# Design review: a minibinder against bacterial acyl-CoA thioesterase

The target was a bacterial acyl-CoA thioesterase.

Target sequence: MFRHQHRVSYAECTVGNHIYHSRYLDLLEAARGEFLRSLGTTVLELQERDCIFPVVEARLRYKAPARYDDLLTIEVWPTLVEKVRVNFGHRILNQNGKLILEAETFHVCTGIDEKPKRVPEELAAKIQPHLQSSLFS

Starting binder sequence: SNSDFYVVIRFYPGKSKSNKSFSRFFLEITVSPEGGDDEEDDRKKRQIAEELFEYFPFKNPFFRRFFFRN

Predicted structure:
């Protein structure tokens, strides 16, 4: 299981001392980027080859708030890799092992013009061994 | 009690009524509290939706086109 750690800063929190619900989307994106890096590539390298992965759908369960100075562990795994589609599951735990968030993101591989194109075969082959079950099915 | 809030966020390309349609993306956000029906759950539901809508700018179709990548 790939894991990425993030310490919650004040910039991410509301006046009520909990992270903005939308900020989790940025955390998930960063963790997916680190997952790709662990496979030997980066979002930037893929983009330079005219390959990006826009999110067309996200499904989230907000289980508990995260707060300033929490150390979050963000787990990321692929749930699907097909010709033009890639999906990721995510789970966020706090420093006490409490479940904060579950999420799945649904992506289409496109060029910069956002027209669908095939997932690079070498990338698909690197993703395939890490496939695990979907969170919401 | 169950305090879960299930959220679905979808993006689709929009079409105008003209044949030259690529005028905007539609952003759809659905928030569903699970288990609770009290006033606090309704307030949290609205707060989640408002925060998500503010995250995705509505007035610039090119910004929406490039915003939720990777």
């Amino acid at each position: 299981m790939f894991r990425h750690q993030h310490r919650v800063s004040y910039a991410e929190c509301t006046v009520g001392n909990h992270i903005y619900h939308s900020r989790y989307l940025d955390l998930l994106e960063a963790a997916r980027g680190e997952f790709l890096r662990s496979l030997g590539t980066t979002v930037l390298e893929l983009q330079e080859r005219d390959c990006i992965f826009p999110v067309v759908e996200a499904r989230l369960r907000y289980k508990a708030p995260a707060r300033y100075d929490d150390l979050l562990t963000i787990e990321v795994w692929p749930t699907l890799v097909e010709k033009v589609r890639v999906n990721f599951g995510h789970r966020i735990l706090n420093q006490n092992g409490k479940l904060i968030l579950e999420a799945e993101t649904f992506h289409v591989c496109t060029g910069i013009d956002e027209k669908p194109k095939r997932v690079p075969e070498e990338l698909a082959a690197k993703i395939q061994p890490h496939l695990q079950s979907s969170l919401f099915s | 009690s169950n305090s879960d809030f299930y959220v679905v966020i979808r993006f689709y390309p929009g079409k105008s009524k003209s044949n030259k349609s690529f005028s905007r993306f539609f952003l759809e956000i659905t928030v569903s509290p699970e288990g609770g029906d009290d006033e606090e759950d309704d307030r949290k539901k609205r707060q989640i939706a408002e925060e998500l809508f503010e995250y995705f700018p509505f007035k610039n179709p090119f910004f929406r086109r490039f915003f939720f990548r990777n």

Every structure, and every judgment of how a change affected binding, was computed rather than measured.

## 1. I9M/I48V/L52I/Y55V

In the predictions, I9M/I48V/L52I/Y55V seemed highly unfavorable to binding, so the starting design remained the parent sequence. Binder Ile9 had rested against target Leu25 and Leu60, Ile48 against target His21, and Leu52 against target Ser22. Binder Tyr55 had covered target Ser22, Leu25 and Asp26, hydrogen-bonding to the last. The candidate could not be placed reliably. Losing the tyrosine's reach and hydroxyl may have contributed.

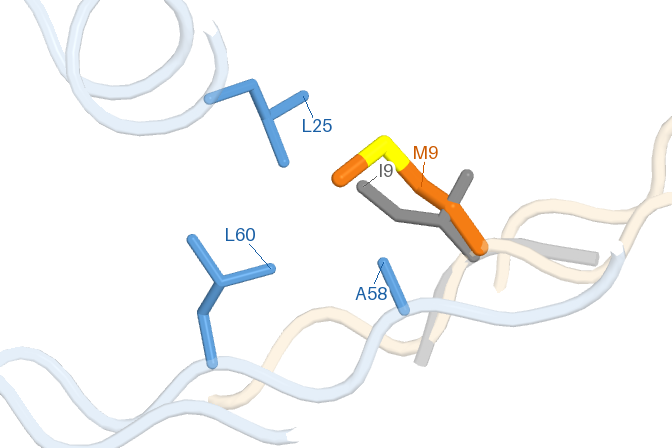
I9M beside target Leu25, Ala58 and Leu60, with the old side chain gray, the new one orange and target residues blue. Only one of the repeated predictions is pictured each time, with dashes for its possible hydrogen bonds; a bond that most other predictions lack is treated as absent in the text.

## 2. R10K/E34D/Y55F

Predicted affinity after R10K/E34D/Y55F stood far below that of the parent sequence. Binder Arg10 and Glu34 had formed salt bridges with target Glu57 and Arg61, respectively. No dependable complex emerged, but these conservative substitutions shortened both charged side chains and removed the hydroxyl that bonded to target Asp26, possibly disturbing several polar contacts at once.

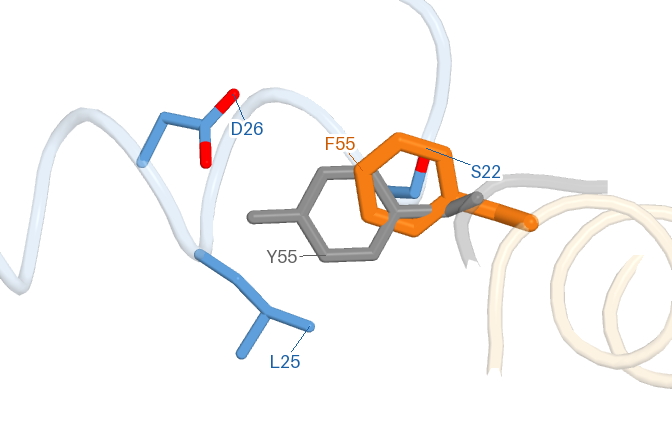
Y55F beside target Ser22, Leu25 and Asp26.

## 3. F66Y

The F66Y substitution was about neutral for predicted affinity and was not kept. Binder Phe66 had made no consistent target contact, and tyrosine only grazed target Glu29, so the added hydroxyl apparently had little to offer.

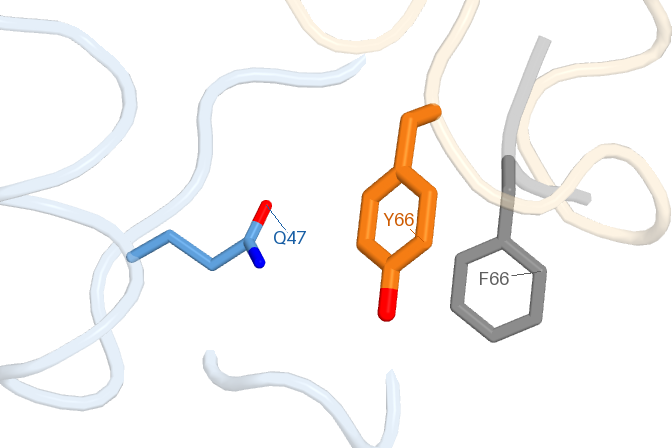
F66Y with target Gln47, the old binder superimposed on the new pose.

## 4. V7P/S23P/A49R/R69S

For V7P/S23P/A49R/R69S, the computed binding verdict was strongly unfavorable. Binder Val7 had paired its backbone with target Leu60 and touched target Tyr62, while binder Arg69 had met target Ile52. Binder Ser23 and Ala49 had no regular partners on the target. Proline lacks an amide hydrogen and could have broken the strand pairing, although the candidate's placement was too uncertain to confirm this.

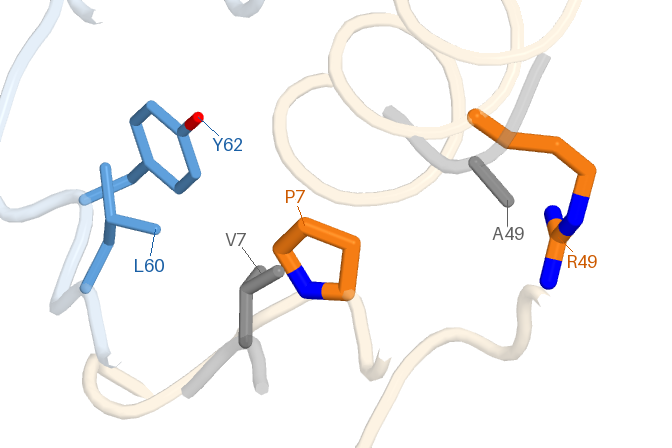
V7P/A49R with target Leu60 and Tyr62, the candidate superimposed on the earlier pose.

## 5. D4E/I9V/L52M

With D4E/I9V/L52M in place, modelled binding was weaker than for the parent sequence. Binder Asp4 had formed a salt bridge with target Lys63, Ile9 had touched target Leu25 and Leu60, and Leu52 had touched target Ser22. Each substitution preserved chemical character while altering shape. Without a trustworthy bound structure, the cause remained unresolved.

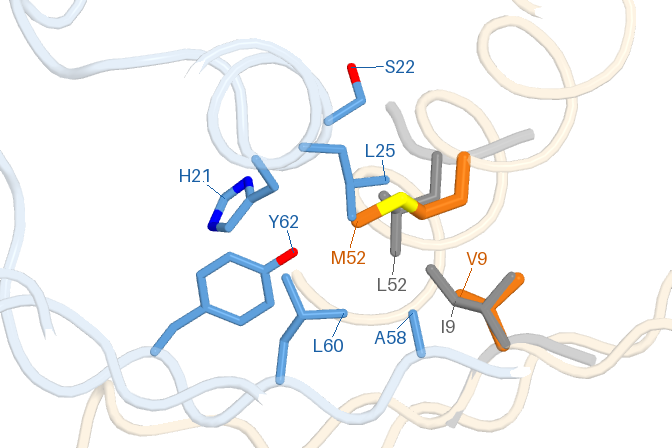
I9V/L52M among target His21, Ser22, Leu25, Ala58, Leu60 and Tyr62.

## 6. F5W/V8T/I9V/E51N

Relative to the parent sequence, predicted binding deteriorated sharply with F5W/V8T/I9V/E51N. Binder Phe5, Val8 and Ile9 had run along the target strand between Glu57 and Tyr62, and binder Glu51 had hydrogen-bonded to both the backbone and side chain of target His21. A shorter, neutral asparagine might have missed those bonds, but no clear binding mode distinguished that explanation from the strand changes.

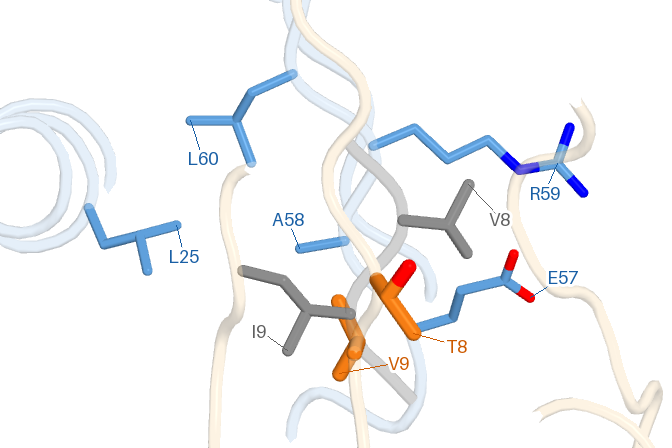
I9V/V8T beside target Leu25 and Glu57 through Leu60.

## 7. R10D/F66M/R69A

Placed in the parent sequence, R10D/F66M/R69A appeared very unfavorable to computed binding. The model found no convincing orientation. Aspartate at binder position 10 would have replaced the salt bridge to target Glu57 with repulsion, a plausible cost despite the positive target Arg59 nearby. The candidate also lacked the Arg69 side chain that had met target Ile52, whereas its Phe66 had no lasting contact to lose.

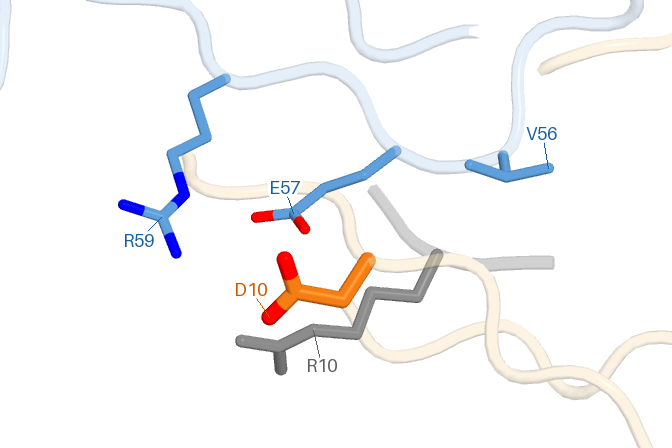
R10D beside target Val56, Glu57 and Arg59.

## 8. S18D

Expected affinity after S18D stood roughly level with that of the parent sequence, which was retained. Neither serine nor aspartate in this binder loop consistently reached the target, which probably explained why the added charge mattered so little.

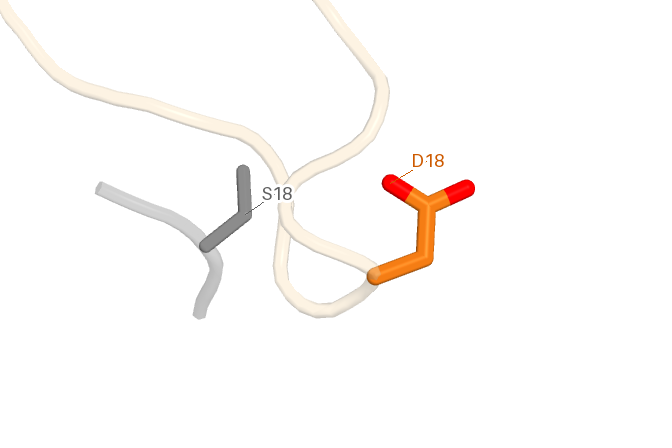
S18D, the old binder superimposed on the new pose, with no target residue near enough to draw.

## 9. F25W/Y55E/F66Y

The F25W/Y55E/F66Y substitutions reduced predicted affinity, and the bound arrangement became uncertain. Binder Phe25 had only brushed target Glu114, and F66Y alone had been neutral. Y55E was a reasonable suspect, since it removed a ring from target Leu25 and would have put a negative charge near target Asp26, although the bulkier tryptophan could also have contributed.

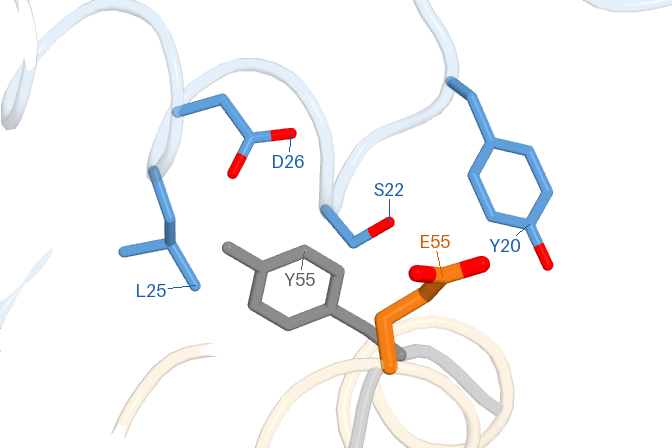
Y55E beside target Tyr20, Ser22, Leu25 and Asp26.

## 10. V7A/I9V/D38T/F58R

For V7A/I9V/D38T/F58R, the computed binding verdict was favorable, and this candidate became the parent sequence. Binder Ala7 and Val9 kept their backbone hydrogen bonds to target Leu60 and Ala58 while giving up side-chain packing, and binder Val8 lost contact with target Glu57. Binder positions 38 and 58 had no persistent target contact before or after.

Elsewhere, binder Glu51 gained a hydrogen bond to the backbone of target Ser22, and binder Lys59 a salt bridge to target Glu29. Smaller strand residues may have let the first helix settle differently. No single substitution could be credited, and I9V had also appeared in two poorer candidates.

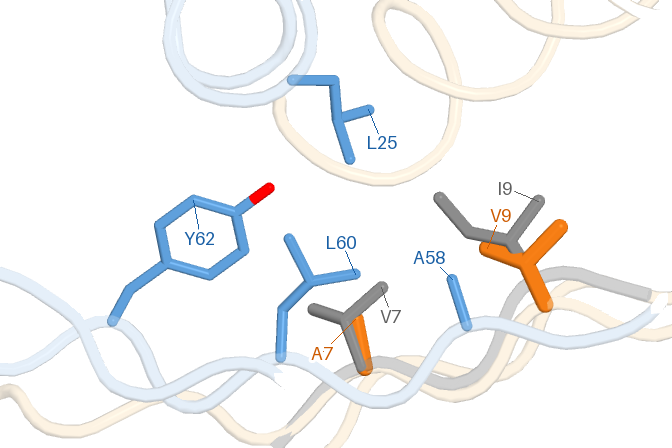
V7A/I9V beside target Leu25, Ala58, Leu60 and Tyr62.

## 11. F5I/Y6F/I48M/L52M

With F5I/Y6F/I48M/L52M in place, predicted binding was much weaker than for the new parent sequence. Binder Phe5 and Ile48 had both leaned on target Tyr62, Tyr6 on target Arg59, Arg61 and Phe136, and Leu52 on target Ser22. Losing a ring and a hydroxyl while adding flexible methionines may have loosened this patch, but there was no reliable complex to inspect.

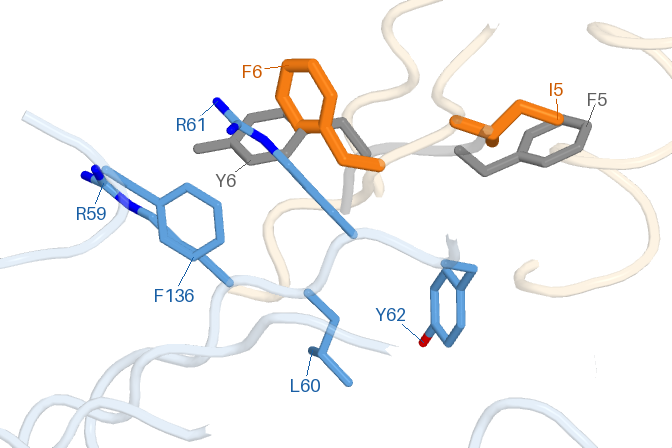
Y6F/F5I beside target Arg59 through Tyr62 and Phe136.

## 12. F11I

Relative to the parent sequence, modelled binding improved with F11I, which was carried forward. Like phenylalanine, binder Ile11 lay against target Val56 and paired with its backbone, so the contacts did not explain the gain. A compact, beta-branched side chain may simply have suited this strand position better.

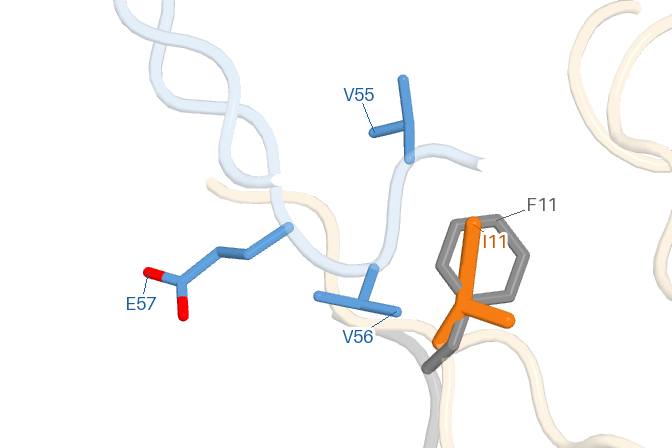
F11I beside target Val55, Val56 and Glu57.

## 13. I48M/F56W/F62K

Introduced into the parent sequence, I48M/F56W/F62K seemed highly unfavorable to predicted binding. Binder Met48 still met target His21 and Tyr62, and Trp56 still met target Leu25. Binder Lys62 formed a salt bridge with target Glu114 but lost the phenylalanine's packing against target Pro54 and Val56.

Nearby, binder Asn60 and Pro61 lost contacts with target Val55 and Pro54, and binder Glu51 lost its bond to target Ser22. The new salt bridge and some extra strand packing apparently could not replace that nonpolar cover, though F62K was never tested alone.

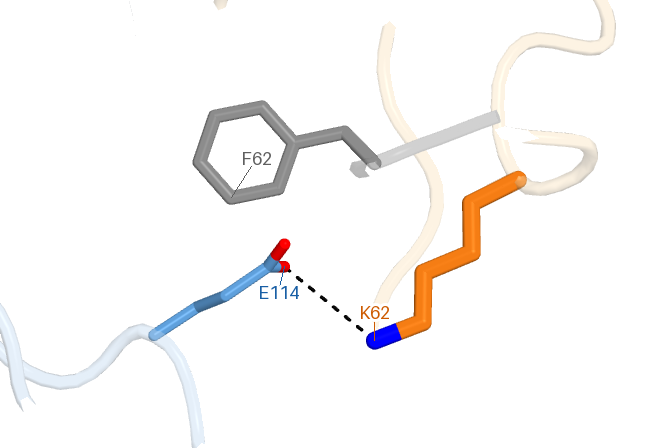
F62K with target Glu114, the old binder superimposed on the new pose.

## 14. Y6L/A7V/F56A

Computed affinity after Y6L/A7V/F56A stood far below that of the parent sequence. Binder Leu6 kept contact with target Phe136 but lost target Arg59 and Arg61, and binder Ala56 no longer reached target Leu25. Although Val7 regained contact with target Tyr62, the binder shifted, its Phe5 losing packing against that tyrosine and its Glu51 losing the bond to target Ser22. Removing two aromatic side chains probably outweighed the recovered packing.

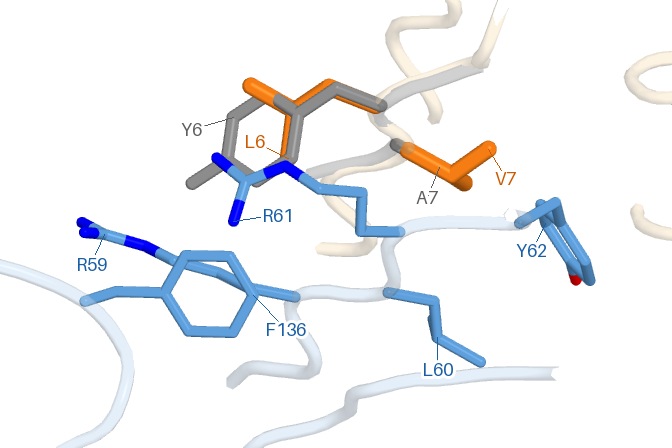
A7V/Y6L beside target Arg59 through Tyr62 and Phe136.

## 15. F5K/I11L/R69K

The F5K/I11L/R69K substitutions greatly reduced predicted affinity and left the binding mode unresolved. Binder Phe5 and Ile11 had held opposite ends of the paired strand, against target Tyr62 and Val56, while binder Arg69 no longer had a stable target contact. Loss of the ring, the beta branching or both was therefore the likelier cause.

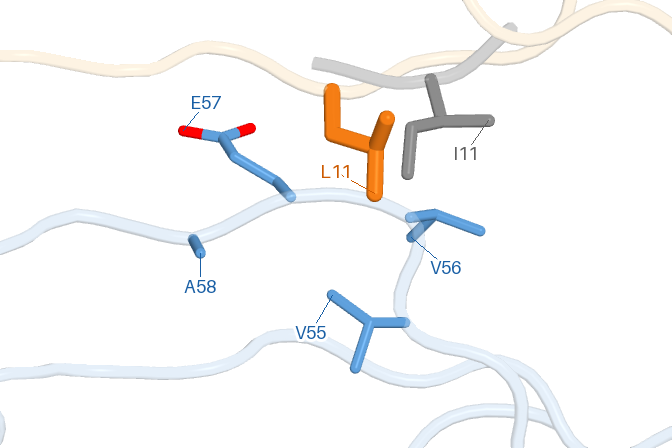
I11L beside target Val55 through Ala58, the candidate superimposed on the earlier pose.

## 16. D4T/P33V/K45A

For D4T/P33V/K45A, the predicted binding verdict was favorable, and all three were kept. Binder Thr4 gave up the salt bridge to target Lys63 but touched both that residue and target Arg61. Binder Glu34 lost packing against Arg61 while keeping their salt bridge. Binder positions 33 and 45 had no sustained target contact in either design. Threonine and valine suit strands and alanine suits helices, so the gain may have come from a better-supported fold.

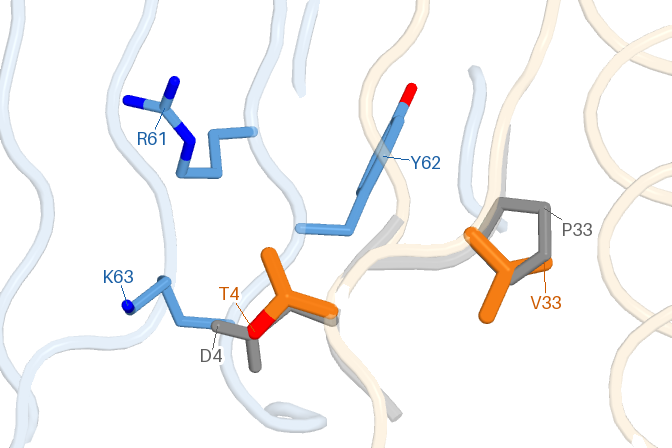
D4T/P33V with target Arg61, Tyr62 and Lys63.

## What the target wants from a binder

Candidate 16 was the best design, with a confidently modelled interface and far better predicted binding than the start. It carried D4T/V7A/I9V/F11I/P33V/D38T/K45A/F58R.

Final binder sequence: SNSTFYAVVRIYPGKSKSNKSFSRFFLEITVSVEGGDTEEDDRKARQIAEELFEYFPRKNPFFRRFFFRN

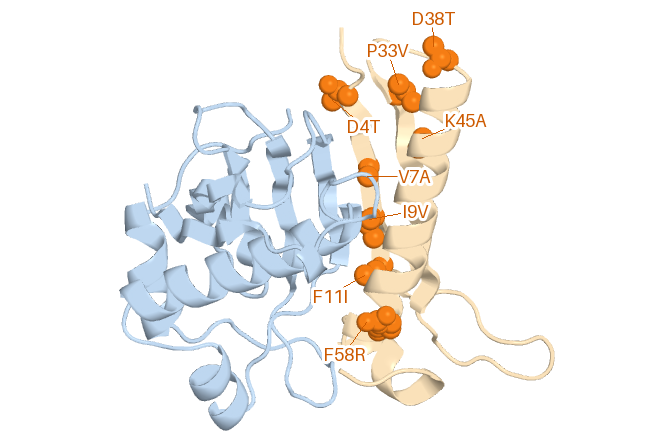
The final complex, with the target pale blue, the binder pale orange and side chains that differ from the start as orange spheres.

The predictions favored a binder strand paired through positions 5, 7, 9 and 11 with the backbone of target Tyr62, Leu60, Ala58 and Val56. Its best version had threonine at 4, aromatics at 5 and 6, small nonpolar residues at 7 and 9, and isoleucine at 11. Binder Arg10 and Glu34 complemented the charges of target Glu57 and Arg61.

On the binder's helices, the favored arrangement set aliphatic Ile48 and Leu52 and hydrogen-bonding Glu51 against target His21 and Ser22. Aromatic Tyr55 and Phe56 covered target Leu25, with the tyrosine bonding to target Asp26. Binder Lys59 paired with target Asp26 and Glu29, Phe62 covered target Pro54 and Val56, and Arg65 paired with target Glu114.

Only F11I was isolated as a gain, so the other preferences rested on contacts and combined substitutions. With that caveat, the predictions argued against proline in the paired strand, acidic residues at binder positions 10 or 55, and removing the rings at 5, 6, 55, 56 or 62.